Client: The target is a TIGR02450 family Trp-rich protein from Gammaproteobacteria. Its site is rich in lysine and arginine and spans the N-terminal loop, a helix, and nearby strands and loops.

The target sequence is: MNRIHPKALYGSKWTKTHVEGKERHFMVIDVEFDENQKVTRCLIQAVINHRLFPIDWRELKNQENWIMGWK

My starting antibody Fv is: VH: QVQLVQSGAEVKKPGSSVKVSCKASGGTFEDDDYSWVRQAPGQGLEYLGWIDLYDLAAKYNEKFKGRVTITADKSTSTAYMELSSLRSEDTAVYYCARDDMLSDGPLSYFAYWGQGTMVTVSS VL: DVVMTQSPLSLPVTLGQPASISCRSSQSLLDDNGFTRLYWFQQRPGQSPRRLIYKVSDRSSGVPDRFSGSGSGTDFTLKISRVEAEDVGVYYCMQTRHEPDTFGQGTKLEIK

Consultant: Every structure and effect here is predicted; none rests on measurement. Numbering is sequential along each chain. Antibody residues are marked heavy-chain or light-chain, and the rest are the target's.

Client: Does heavy-chain Y to F at position 109 strengthen binding? This CDR-H3 tyrosine rests against R3 and H5 and hydrogen-bonds to the H5 backbone.

Consultant: Yes, predicted binding strengthens, so this becomes the parent sequence. Phenylalanine gives up that bond but keeps the packing and adds I4. Neighboring hydrogen bonds rearrange, and light-chain R37 gains one to the R3 backbone. The ring seems to matter more than the hydroxyl.

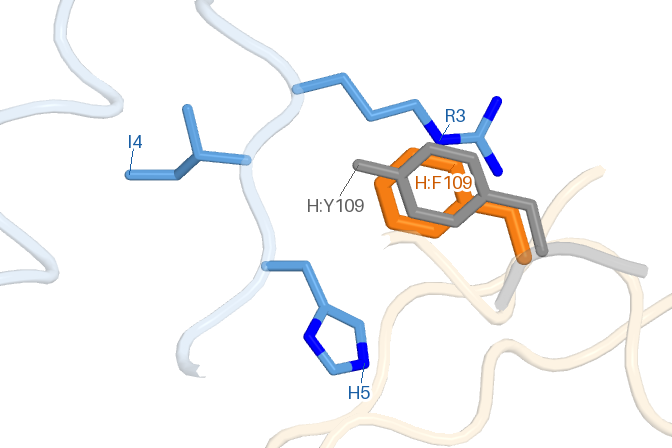
Heavy-chain Y (gray) to F (orange) at position 109, with target R3, I4 and H5 in blue. The close-ups each come from a single predicted structure, whose polar contacts are dashed; only those that persist from model to model count as bonds in the text.

Client: Would you keep heavy-chain F to E at position 109, replacing the ring against R3, I4 and H5?

Consultant: Drop it; modelled binding suffers. Glutamate touches only R3, which loses its bonds to heavy-chain S35 and D99. A charged side chain is probably a poor substitute for that flat packing surface.

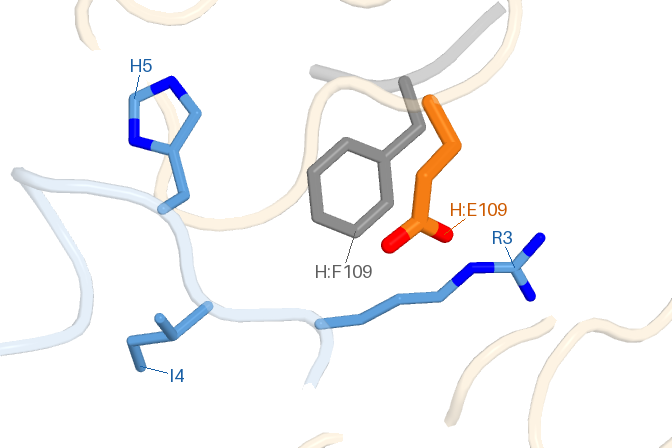
Heavy-chain F to E at position 109, with target R3, I4 and H5.

Client: Does heavy-chain D to L at position 104, with light-chain D to V at position 32, reduce affinity? The first aspartate grazes K7; the second contacts G69 and salt-bridges K71.

Consultant: Yes, predicted affinity falls sharply, and no reliable binding arrangement emerges. Removing two negative charges near lysines may be responsible, but neither swap is isolated.

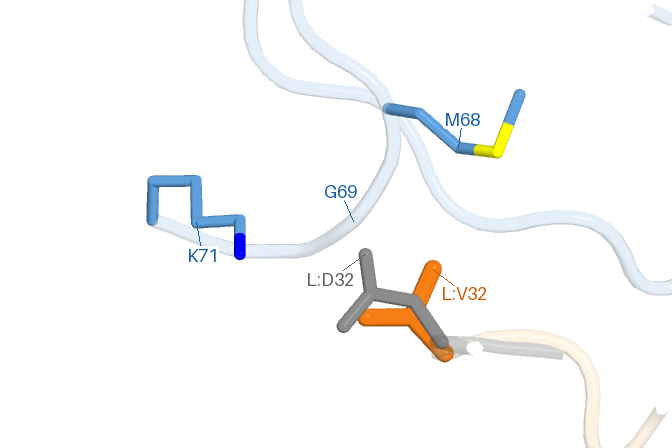
Light-chain D to V at position 32, overlaid on the parent's pose, with target M68, G69 and K71.

Client: Is light-chain R to Y at position 37 worse than the parent sequence? The arginine hydrogen-bonds to the R3 backbone.

Consultant: Yes, it is predicted to be far worse. Tyrosine loses that bond and only brushes M68, while the bridge from heavy-chain D99 to R3 disappears. The arginine probably helps hold R3 in place.

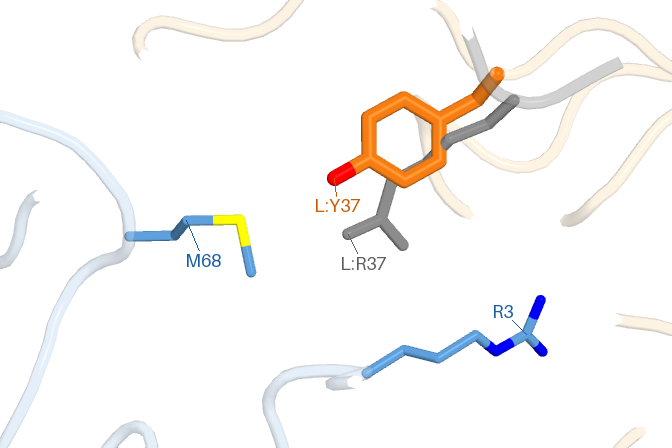
Light-chain R to Y at position 37, with target R3 and M68.

Client: Does light-chain D to Q at position 32 strengthen binding? This is the aspartate meeting G69 and K71.

Consultant: No, computed binding gets weaker. Glutamine still lies against G69 but cannot salt-bridge K71, suggesting that the charge matters.

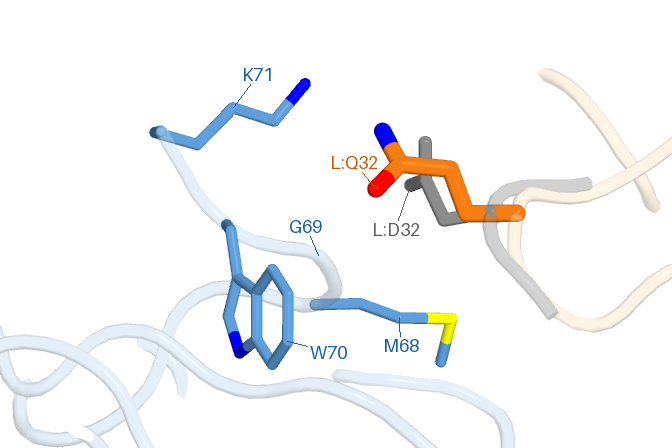
Light-chain D to Q at position 32, with target M68, G69, W70 and K71.

Client: Would you keep heavy-chain D to S at position 31 plus light-chain D to E at position 32? These aspartates bridge R58 and K71, respectively.

Consultant: Drop the pair; predicted binding suffers badly, leaving no trustworthy pose. Serine removes a charge, and the longer glutamate may misplace one. Either or both could be responsible.

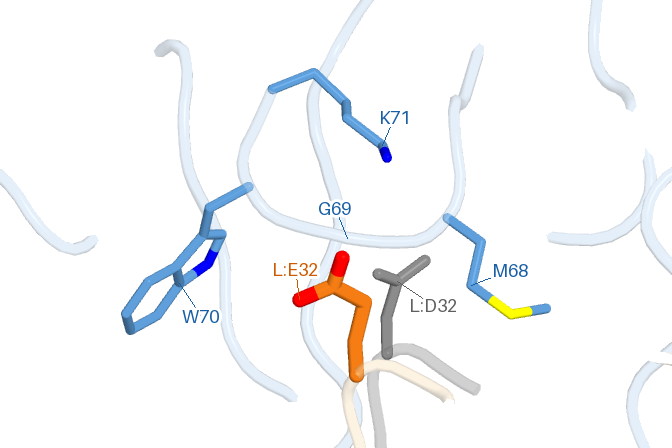
Light-chain D to E at position 32, with target M68, G69, W70 and K71.

Client: This step combines light-chain D to Y at position 32 and T to Y at position 96. The aspartate meets G69 and K71, and the threonine skims R3. Does it reduce affinity?

Consultant: Yes, expected affinity drops greatly, and the antibody's placement becomes uncertain. Lost charge or crowding by two large rings could explain it.

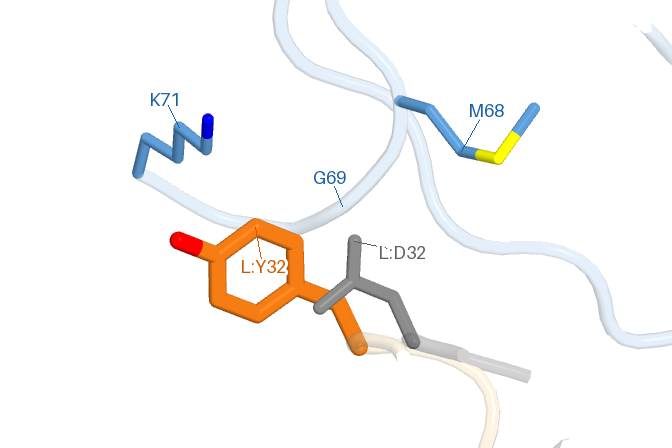
Light-chain D to Y at position 32, with target M68, G69 and K71.

Client: Is heavy-chain S to Y at position 103, with F to L at position 110, worse than the parent sequence? The serine hydrogen-bonds to H5 and, through backbone, K7; the phenylalanine leans on R3.

Consultant: No, it is predicted to be about equivalent, so the parent sequence stays. Tyrosine meets Q37 instead, while leucine hardly reaches R3, which loses its bond to heavy-chain S35. New backbone bonds from neighboring CDR-H3 residues to H5 and K7 may compensate.

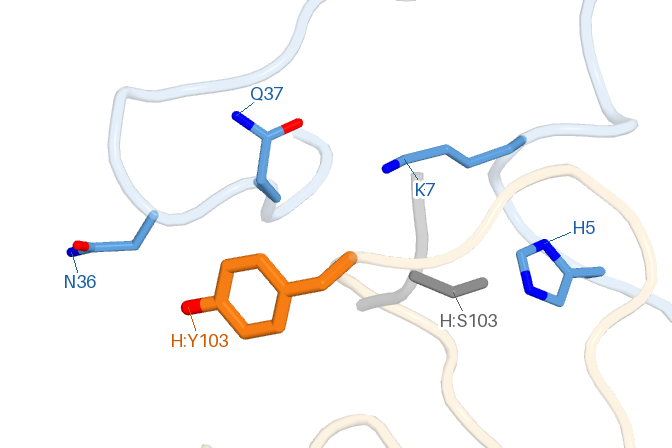
Heavy-chain S to Y at position 103, with target H5, K7, N36 and Q37.

Client: Does heavy-chain D to N at position 33, with light-chain F to Y at position 35, strengthen binding? The CDR-H1 aspartate bridges K61, and the CDR-L1 phenylalanine covers A8.

Consultant: Yes, modelled binding strengthens, and both swaps enter the parent sequence. Tyrosine still covers A8; asparagine just grazes R3 and I4. Heavy-chain S103 loses its hydrogen bonds, but heavy-chain F29, E30 and D31 gain contacts with K38, R58 and W57, respectively. CDR-H1 may settle more favorably, though neither swap can take sole credit.

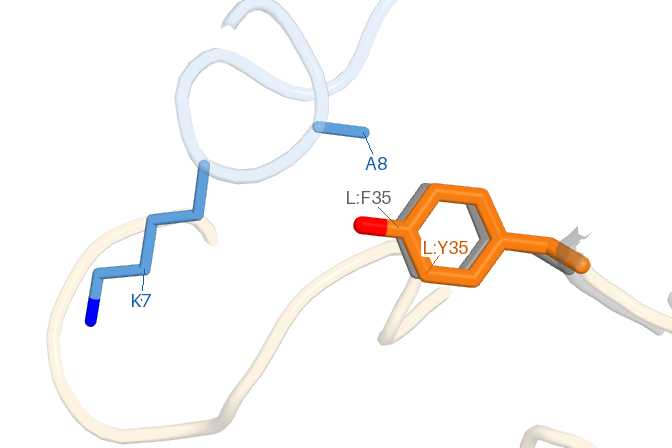
Light-chain F to Y at position 35, with target K7 and A8.

Client: Would you keep heavy-chain P to A at position 106? The proline nestles against K7 and A8.

Consultant: Drop it; computed binding suffers severely, with no dependable pose to inspect. Proline's ring probably both supplies packing and holds CDR-H3 in shape.

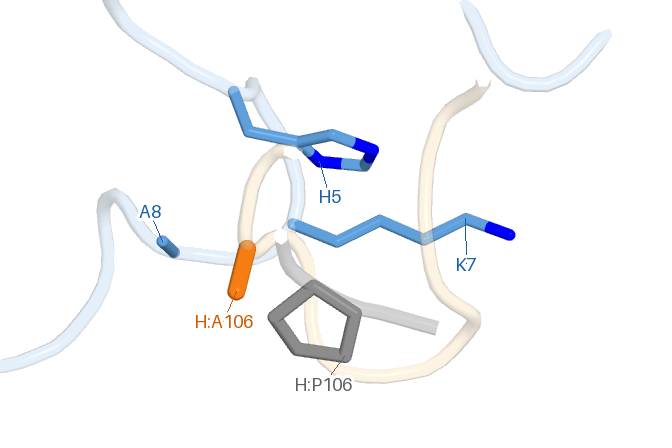
Heavy-chain P to A at position 106, overlaid on the parent's pose, with target H5, K7 and A8.

Client: Do heavy-chain F to D at position 29 and N to D at position 33 reduce affinity? The phenylalanine contacts K38; the asparagine lightly touches R3 and I4.

Consultant: No, predicted affinity stays about level, and the parent sequence stands. Heavy-chain D29 and D31 now bridge K38, while heavy-chain D33 scarcely reaches K61. Bridges from heavy-chain E30 to R58 and heavy-chain D31 to K61 vanish, so the added charges seem merely to trade pairings.

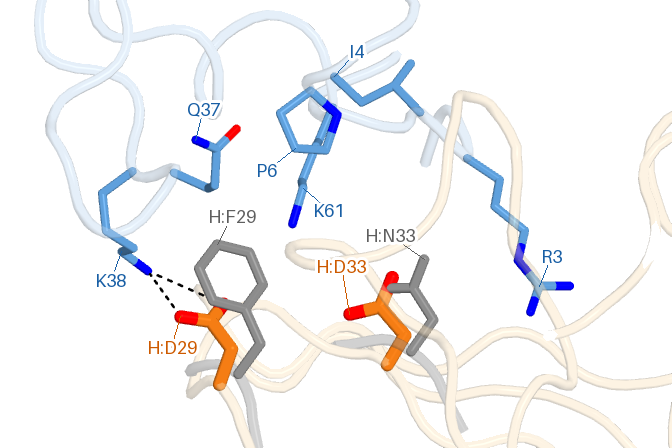
Heavy-chain F to D at position 29 and N to D at position 33, with target R3, I4, K38 and K61.

Client: Is heavy-chain F to L at position 109 worse than the parent sequence? The ring currently sits against R3 and H5.

Consultant: Yes, far worse in the prediction. Leucine retains R3 but loses H5, and the recently gained CDR-H1 contacts go too. Spanning both residues apparently takes an aromatic ring, beyond simple hydrophobicity.

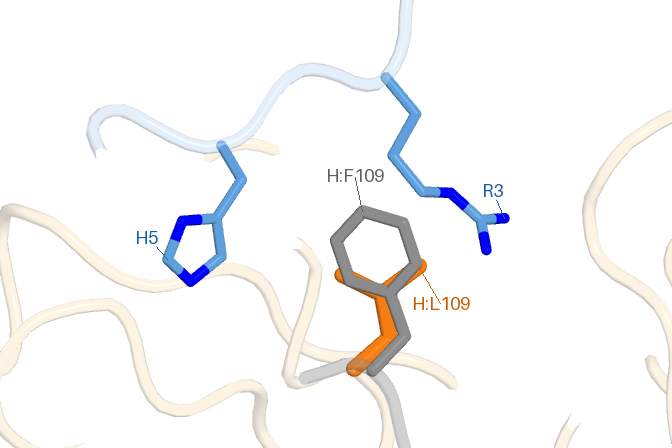
Heavy-chain F to L at position 109, with target R3 and H5.

Client: Does heavy-chain D to Y at position 55 strengthen binding? This CDR-H2 aspartate has no consistent contact with the target.

Consultant: Yes, predicted binding strengthens, and the swap joins the parent sequence. Tyrosine fits against M1, R58 and K61 and hydrogen-bonds to the R58 backbone, although heavy-chain D52 lets go of M1. The ring likely suits methionine and the long nonpolar stems of arginine and lysine.

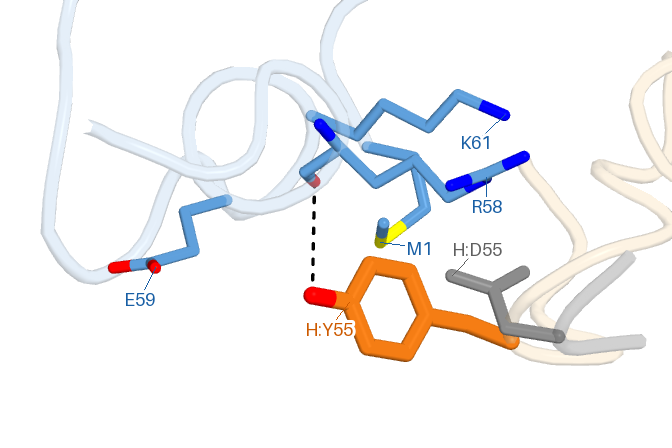
Heavy-chain D to Y at position 55, with target M1, R58, E59 and K61.

Client: Would you keep heavy-chain G to N at position 105 with F to Y at position 110? The glycine makes a backbone hydrogen bond to H5; the phenylalanine now only brushes R3.

Consultant: Either way; expected binding hardly shifts, so the parent sequence stays. Both contacts persist. Heavy-chain D104 gains a salt bridge to K7, perhaps offset by losses elsewhere at K7, K61 and Q63.

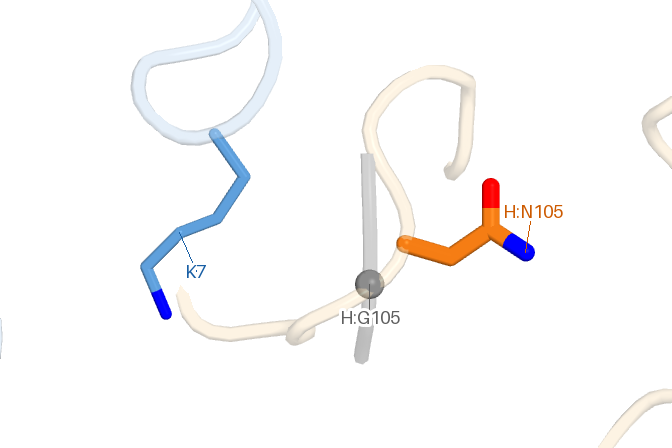
Heavy-chain G to N at position 105, with target K7.

Client: Does heavy-chain A to R at position 57 reduce affinity? This CDR-H2 alanine touches M1.

Consultant: No, computed affinity is about unchanged, and the swap is not carried forward. Arginine keeps M1 and adds a salt bridge to E64. The contacts don't explain why that brings no gain.

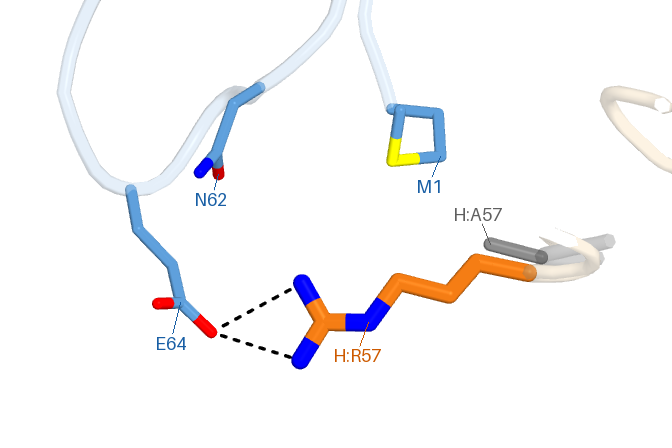
Heavy-chain A to R at position 57, with target M1, N62 and E64.

Client: Which design is best overall?

Consultant: The one combining heavy-chain D to N at position 33, D to Y at position 55 and Y to F at position 109 with light-chain F to Y at position 35. It is predicted to bind far better than the start, with a confidently modelled interface.

Its sequence is: VH: QVQLVQSGAEVKKPGSSVKVSCKASGGTFEDDNYSWVRQAPGQGLEYLGWIDLYYLAAKYNEKFKGRVTITADKSTSTAYMELSSLRSEDTAVYYCARDDMLSDGPLSFFAYWGQGTMVTVSS VL: DVVMTQSPLSLPVTLGQPASISCRSSQSLLDDNGYTRLYWFQQRPGQSPRRLIYKVSDRSSGVPDRFSGSGSGTDFTLKISRVEAEDVGVYYCMQTRHEPDTFGQGTKLEIK

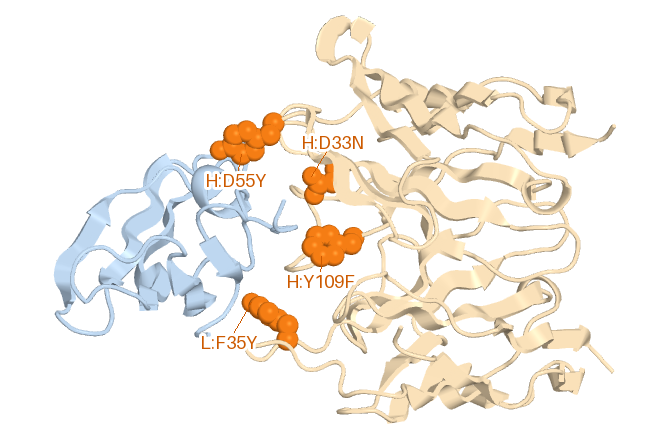
The whole final complex, with the target pale blue, the antibody pale orange, and side chains differing from the start as orange spheres.

Client: What does this target want from a binder?

Consultant: The predictions favor aromatic packing surrounded by well-placed acids. Along the N-terminal loop, they prefer heavy-chain F109 against R3 and H5, heavy-chain P106 against K7 and A8, and arginine at light-chain position 37. Light-chain Y35 covers A8, while heavy-chain D99 and light-chain D101 pair with R3. At the helix, they favor heavy-chain Y55, alongside heavy-chain E30, D31 and D52 bridging R58 or K61. Opposite K71, they favor aspartate at light-chain position 32.

They argue against glutamate or leucine at heavy-chain position 109, and against replacing heavy-chain P106, light-chain R37 or light-chain D32. Extra salt bridges alone offer no dependable predicted gain.